Recognition of a Nudix hydrolase domain by a helical minibinder

A tyrosine projects from a loop of the target, a Nudix hydrolase domain-containing protein, just beyond a run of phenylalanine, proline and tryptophan. A 78-residue minibinder lays two helices across this aromatic patch and the surrounding surface. All structures, and every rise or fall in binding described here, come from computation and have no experimental confirmation.

Target sequence: MRYRACSLCIIKRGESILLEQFPEEDGIITFRPVGGTIEYGEDSKSAVIREVKEEINIDIIEPKLIGIIEHIFPWYGEIGHEYDFIYEASFSRMDNYNKNEFEGIEGEKKFIAVWKNLDDFEENLQYKLVPDGLYEMLTSGQISDIKHINTKDLLAFKGA

Starting binder: HDDDDDDDKEKEKEKKYKAILKVLRPIFKALLARYKELEPEAKDNDEDAPELEILKAMIRATVKVIVQIRYQLKQYRQ

Predicted complex (target, then binder):
Amino acid sequence: MRYRACSLCIIKRGESILLEQFPEEDGIITFRPVGGTIEYGEDSKSAVIREVKEEINIDIIEPKLIGIIEHIFPWYGEIGHEYDFIYEASFSRMDNYNKNEFEGIEGEKKFIAVWKNLDDFEENLQYKLVPDGLYEMLTSGQISDIKHINTKDLLAFKGA
Amino acid sequence: HDDDDDDDKEKEKEKKYKAILKVLRPIFKALLARYKELEPEAKDNDEDAPELEILKAMIRATVKVIVQIRYQLKQYRQ
Repeated sequence: MRYRACSLCIIKRGESILLEQFPEEDGIITFRPVGGTIEYGEDSKSAVIREVKEEINIDIIEPKLIGIIEHIFPWYGEIGHEYDFIYEASFSRMDNYNKNEFEGIEGEKKFIAVWKNLDDFEENLQYKLVPDGLYEMLTSGQISDIKHINTKDLLAFKGA
Repeated sequence: HDDDDDDDKEKEKEKKYKAILKVLRPIFKALLARYKELEPEAKDNDEDAPELEILKAMIRATVKVIVQIRYQLKQYRQ
């Protein structure tokens, strides 16, 4: 069994948000806010600040928790359980808003973060915003809720 | 950690998930191709709009499953 907690940062430029772009696989491009695992003994606010600094070398200010996404999903024949703390924050330096791409590193993997309008995910069926529930949280205007995403039966055997 | 019994169980799970991906990839490609074929015509013919919405929903469900499986295989973590 696995439990994990993550903090993810929403940074806005106009109607766009900053997203890590993953390599295309199977014709699908996946996007996620910058962030990562909350370490043992670390609160979620400290984690979001640390992760943004570590990954794209940017200082953020005024992090505000806007929601939590709880995921229950299949994990190696068992159940995975993840909590994603969703923060909204601003860049400390205003000139960083002029950058169109941000180079980053997560562990040993290089990535880029790009600005994407949420409409891109409605219009492009090959784009996937993760975690599940984030798109609905950001577009519904109800941003102080816990979203419960349960896919524990997604890969269950059905006799066929 | 190097127990042969545990290693065999993990290889069996990985093989199962890879087999599911092998089925889902061509399904995704076929659904997307059909959607792109219909999308221009549906703008000129309202009778195609219900089929287009069904295709869109099927594509999104298929993408969700593909992405979830890749996450479990660890080499496709998102």

Mutations always refer to the binder. Each variant is made from, and compared with, the best design so far, called the template.

The variant combining Y17I in helix 1 with R60E in helix 2 ranks worse. Binder Tyr17 rests against target Leu155, which the shorter isoleucine hardly reaches. Binder Arg60 forms a salt bridge and a backbone hydrogen bond with target Glu122, whereas glutamate sets one negative charge beside another. Either loss could be responsible.

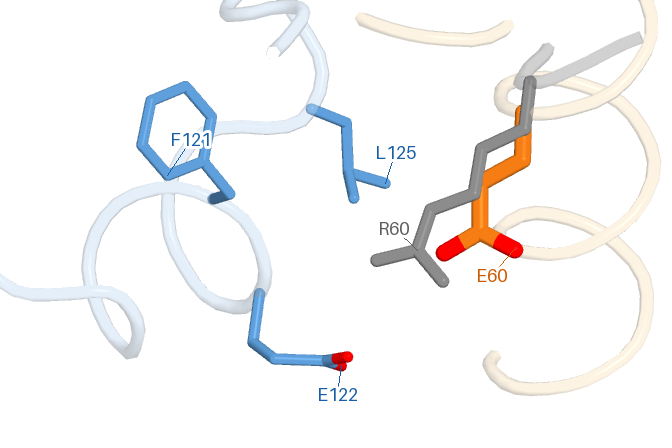
R60E near target Phe121, Glu122 and Leu125, with the old side chain gray, the new one orange and target residues blue. Only one of the repeated predictions is pictured each time, with dashes for its possible hydrogen bonds; the text counts only contacts that most of the models share.

With K13Y in helix 1 and Q75R in helix 2, predicted affinity increases. Binder Lys13 hydrogen-bonds to the backbone of target Tyr76; the new ring instead lies against that tyrosine and Gly77, and binder Tyr17 now supplies a backbone hydrogen bond. Arg75 only grazes target Arg2 and Trp75, where glutamine had no lasting contact. Better enclosure of the target tyrosine may explain the gain, although the mutations are not separated. This variant becomes the template.

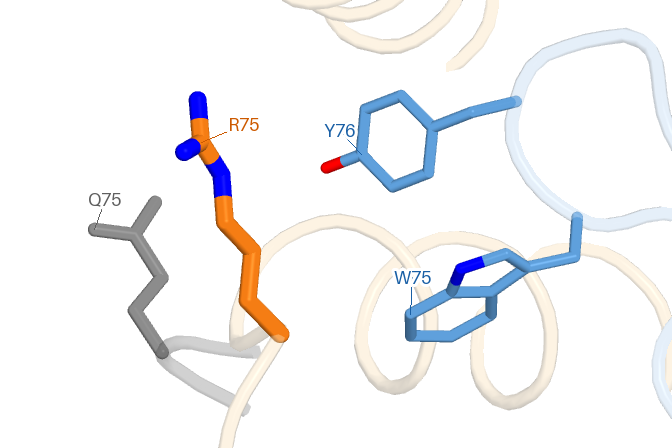
Q75R near target Trp75 and Tyr76, with the old binder laid onto the new pose.

Introducing E14W in helix 1 together with R60G gives a poorer predicted binder. Tryptophan, like the glutamate before it, merely brushes target Tyr76. Glycine gives up the arginine's hold on target Glu122 and Leu125 and tends to destabilize helices, making it the likelier cause.

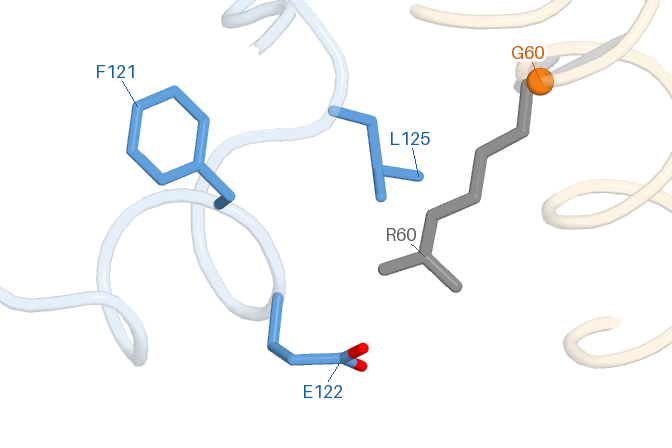
R60G near target Phe121, Glu122 and Leu125.

R25K, in helix 1, leaves predicted affinity essentially unchanged. Lysine preserves the salt bridge to target Asp26, so either basic side chain appears adequate.

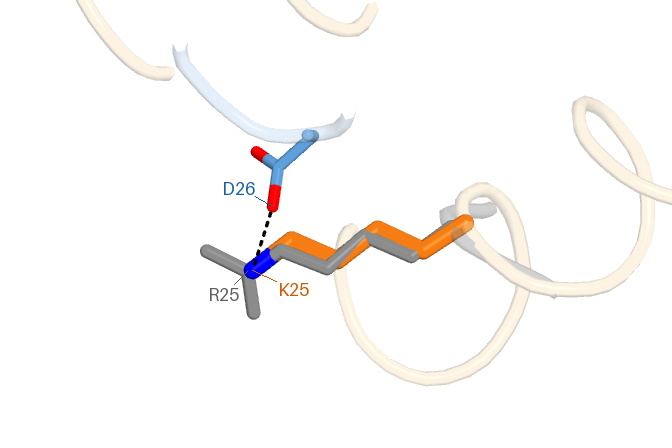
R25K beside target Asp26.

The R77Y variant ranks about level with the template. At this end of helix 2, arginine has no persistent partner, and tyrosine scarcely reaches target Arg4.

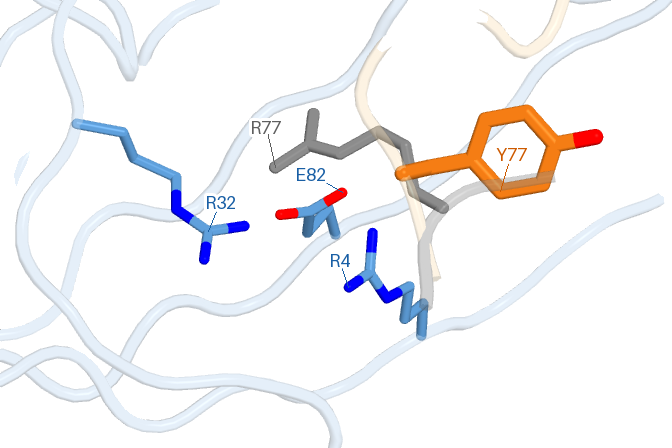
R77Y with target Arg4, Arg32 and Glu82.

Q72I, in helix 2, is expected to enhance affinity. The glutamine hydrogen-bonds to the backbone of target Pro74 and touches Trp75. Isoleucine surrenders that bond but nestles against target Phe73, Pro74, Trp75 and Tyr76, while the main-chain bond to Tyr76 survives. A branched hydrocarbon evidently suits this ring-lined surface better than an amide. The mutation is carried forward.

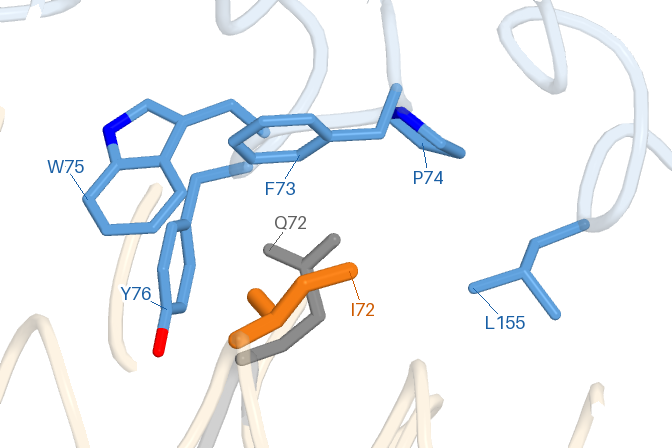
Q72I among target Phe73, Pro74, Trp75, Tyr76 and Leu155.

Pairing K9R in helix 1 with Q78D at the C-terminus has little effect on predicted affinity. Arg9 gains a hydrogen bond to the backbone of target Tyr76, but binder Ile72 loses its own, perhaps an even exchange. Neither residue at binder position 78 engages the target steadily here.

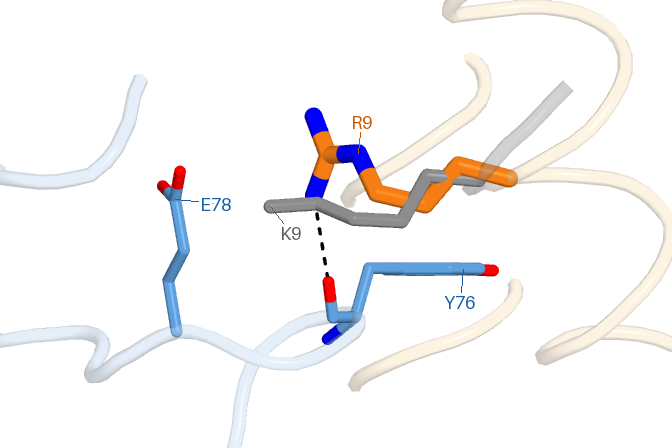
K9R near target Tyr76 and Glu78.

The variant bearing I20Q in helix 1 and Q68L, Y71F and L73M in helix 2 is a better predicted binder. Leu68 trades the glutamine's hydrogen bonds to target His71 and Thr151 for nonpolar contact with Thr151, Leu154 and Leu155. Phe71 loses the hydroxyl bond to target Glu82 and lies against His71, Phe73 and Glu82. Gln20 gives up the isoleucine's contact with target Phe157, and Met73 remains as peripheral as the leucine. Elsewhere, binder Glu14 gains a hydrogen bond to target Tyr76. Burial of Leu68 is a plausible source of the improvement, but it is not tested alone. All four mutations enter the template.

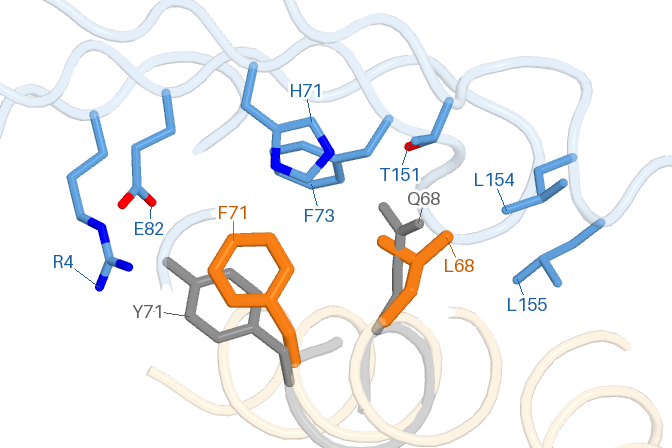
Q68L and Y71F with target His71, Phe73, Glu82, Thr151, Leu154 and Leu155.

When E10L in helix 1 accompanies F71P, predicted affinity decreases sharply. Leucine maintains the glutamate's contact with target Tyr76, but proline retains none of the phenylalanine's contacts, and binder Glu14 and Tyr17 lose their hydrogen bonds to that tyrosine. Proline lacks the amide hydrogen a helix requires, so distortion of helix 2 is the probable explanation.

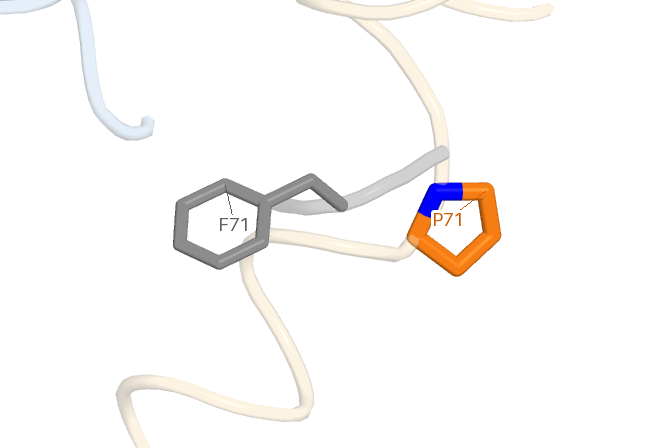
F71P, with the old binder laid onto the new pose and no target residue near enough to draw.

E10I with K16I, both in helix 1, ranks much like the template. Ile10 still touches target Tyr76, while Ile16 loses the lysine's contact with target Phe157, which seems dispensable.

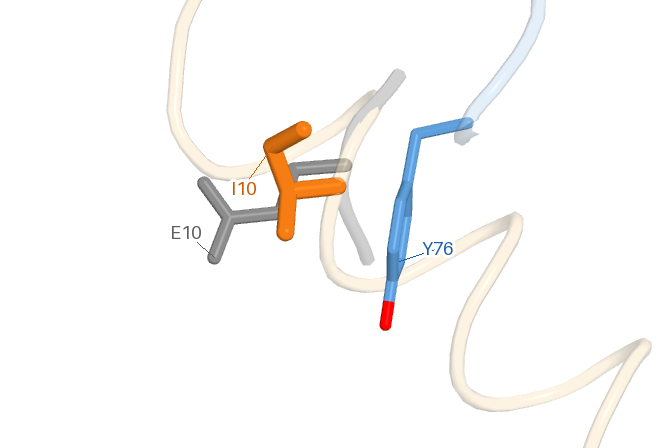
E10I beside target Tyr76.

The combination of K16I and K36F in helix 1 with V65I and Y76W in helix 2 ranks far worse. In the template, binder Lys16, Val65 and Tyr76 meet target Phe157, Leu154 and the Trp75–Tyr76 pair, respectively, and Lys36 skims Gln126. The variant cannot be placed reliably on the target, so contacts offer no explanation. The earlier tolerance of K16I casts suspicion on the other three mutations, each of which adds bulk.

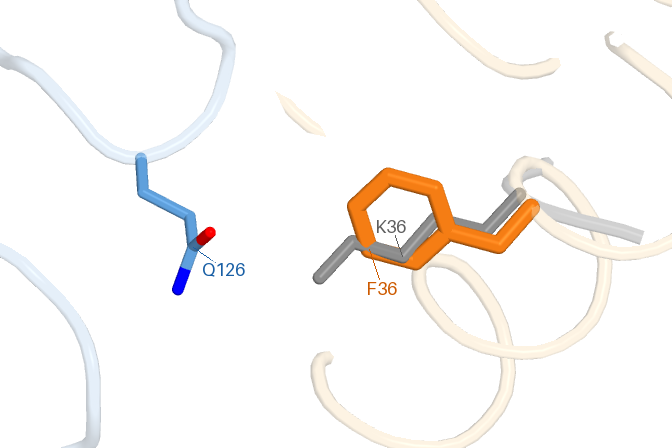
K36F near target Gln126, with the variant laid onto the earlier design's pose.

Predicted affinity holds steady with E10I and Y76Q. Ile10 again meets target Tyr76, and the new glutamine leans on target Trp75 and Tyr76 as the binder's tyrosine did. An aromatic ring seems unnecessary at binder position 76.

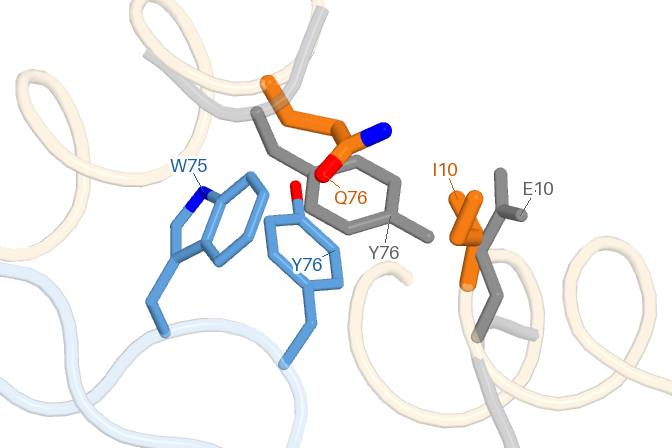
Y76Q and E10I beside target Trp75 and Tyr76.

The reversion F71Y makes no appreciable difference to the ranking. Tyrosine keeps contact with target Phe73, leaves His71 and recovers the hydrogen bond to Glu82. Either ring serves, suggesting that Y71F contributed little to the earlier gain.

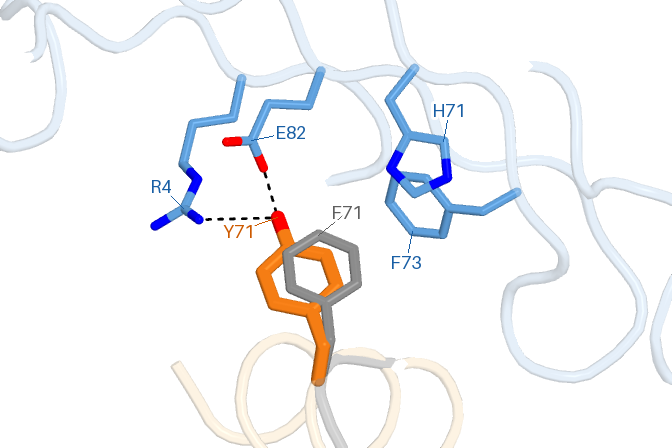
F71Y with target Arg4, His71, Phe73 and Glu82.

I59T and K64S, in helix 2, together yield a comparable predicted binder. Threonine retains the isoleucine's contact with target Leu125, and serine hydrogen-bonds to target Lys128, which the lysine only approached. Binder Val65 and Leu68 lose touch with target Leu154, possibly offsetting any benefit.

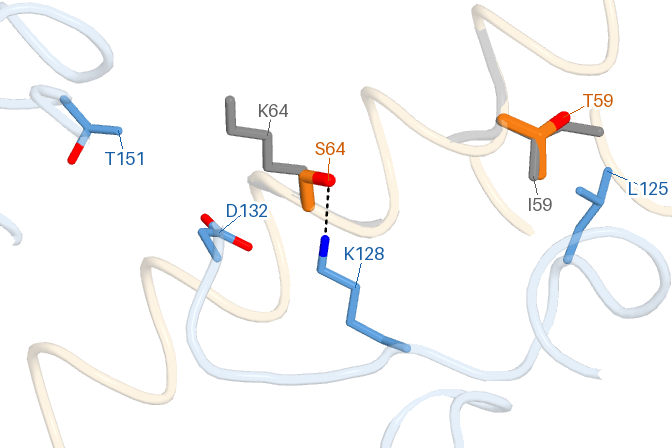
K64S and I59T with target Leu125, Lys128, Asp132 and Thr151.

A variant carrying E14N, V67I, R70Y and F71Y is expected to reduce affinity. Asn14 keeps the hydrogen bond to target Tyr76, and Ile67, in helix 2, adds target Ile28 to the valine's contact with Lys128. Nearby, Tyr70 hydrogen-bonds to target Asp26 but cannot replace the arginine's salt bridges to Glu25 and Asp26. Since F71Y alone is neutral, the missing charge is a reasonable, though unproven, cause.

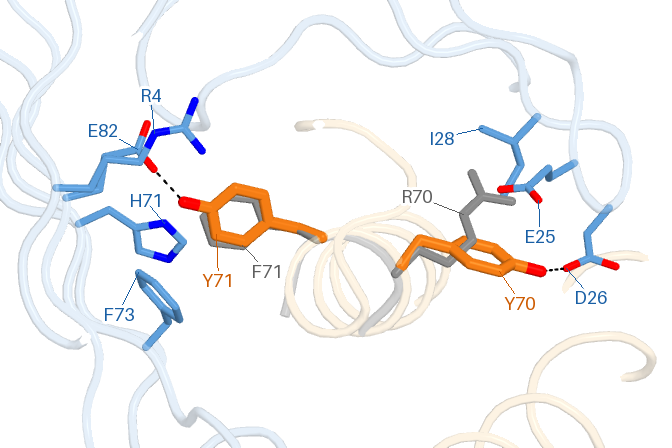
R70Y and F71Y with target Glu25, Asp26, His71, Phe73 and Glu82.

After V65K, predicted affinity is about the same. Valine touches target Leu154, and lysine reaches both Leu154 and Leu155, presumably through its methylene chain, with the charge left exposed.

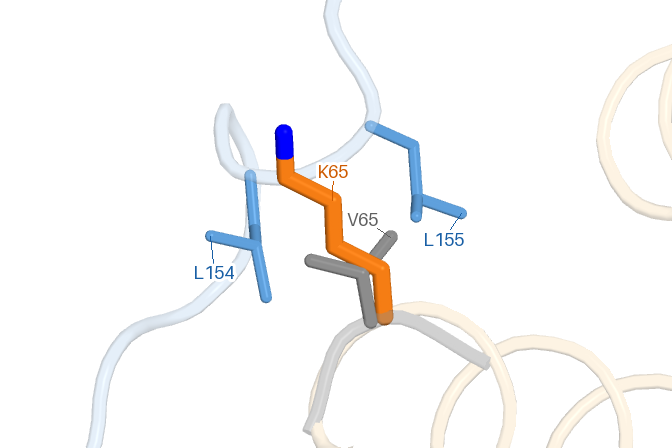
V65K beside target Leu154 and Leu155.

K16R, R70K, R75I and Y76F together rank on a par with the template. Arg16 loosens the contact with target Phe157, while Lys70 conserves the salt bridges to Glu25 and Asp26. In this template, binder Arg75 bonds to target Glu82 and the backbone of Met1 and His81, but sits near the like charge of Arg4. Isoleucine sheds both the bonds and the repulsion, while still touching target Arg4 and Phe73. Binder Phe76 leaves the target tyrosine and spreads across Arg2, Tyr3, Arg4, Phe73 and Trp75. Gains and losses may cancel.

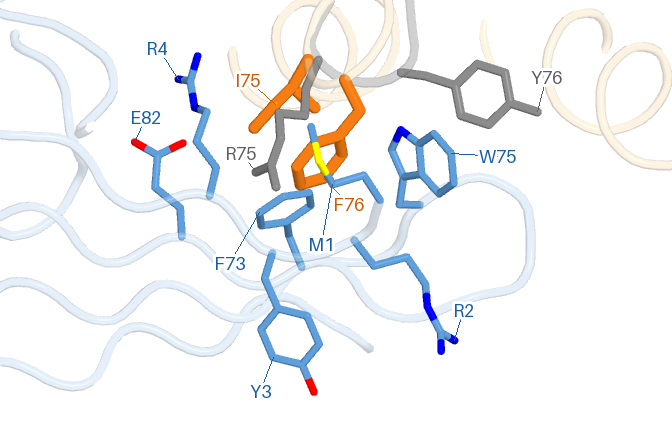
R75I and Y76F with target Met1, Arg2, Tyr3, Arg4, Phe73, Trp75 and Glu82.

R25K with I69L, in helix 2, produces no clear shift in predicted affinity. Lysine again pairs with target Asp26, and leucine takes over the isoleucine's contact with target Leu155, preserving the chemistry at both sites.

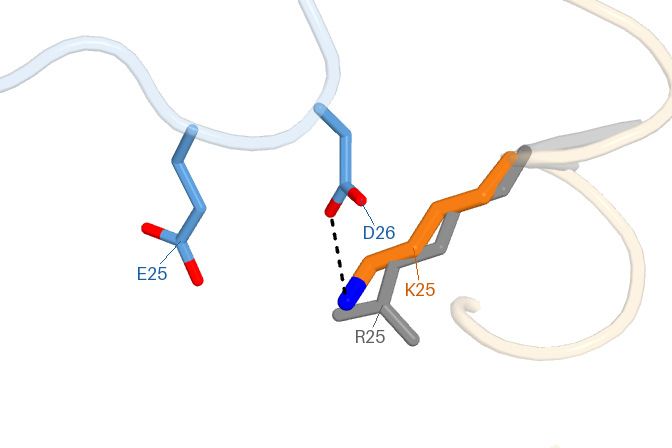
R25K near target Glu25 and Asp26.

The best design overall carries K13Y, I20Q, Q68L, Y71F, Q72I, L73M and Q75R. It ranks far better than the starting binder, and its interface is modelled with confidence.

Final binder: HDDDDDDDKEKEYEKKYKAQLKVLRPIFKALLARYKELEPEAKDNDEDAPELEILKAMIRATVKVIVLIRFIMKRYRQ

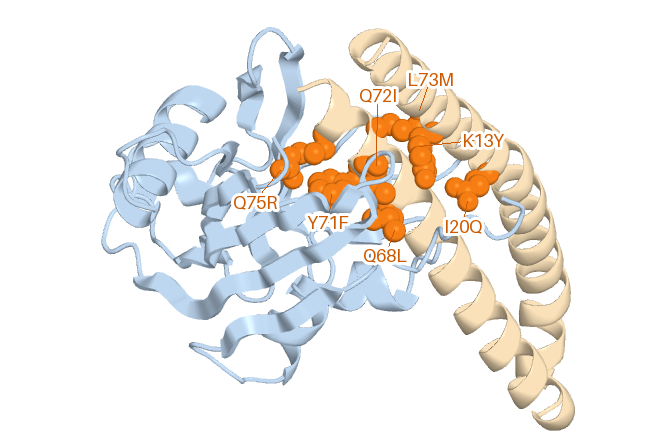
The final complex, with the target pale blue, the binder pale orange and side chains that differ from the start as orange spheres.

The predictions favor a binder that covers the target's Phe73–Tyr76 segment with nonpolar and aromatic side chains. Isoleucine at binder position 72 has the most direct support, alongside tyrosines at 13 and 17 and either phenylalanine or tyrosine at 71. Leucine at 68 and isoleucine or leucine at 69 suit the patch around target Leu154 and Leu155.

Around this core, the preferred designs place positive charge opposite the target's acids: arginine at binder position 60 for Glu122, and arginine or lysine at 25 and 70 for the Glu25–Asp26 loop. Binder positions 10, 16, 65 and 77 are more permissive. The changes to avoid, each seen only in combination with others, are proline at 71, glutamate or glycine at 60, loss of the charge at 70, and simultaneous enlargement of positions 36, 65 and 76.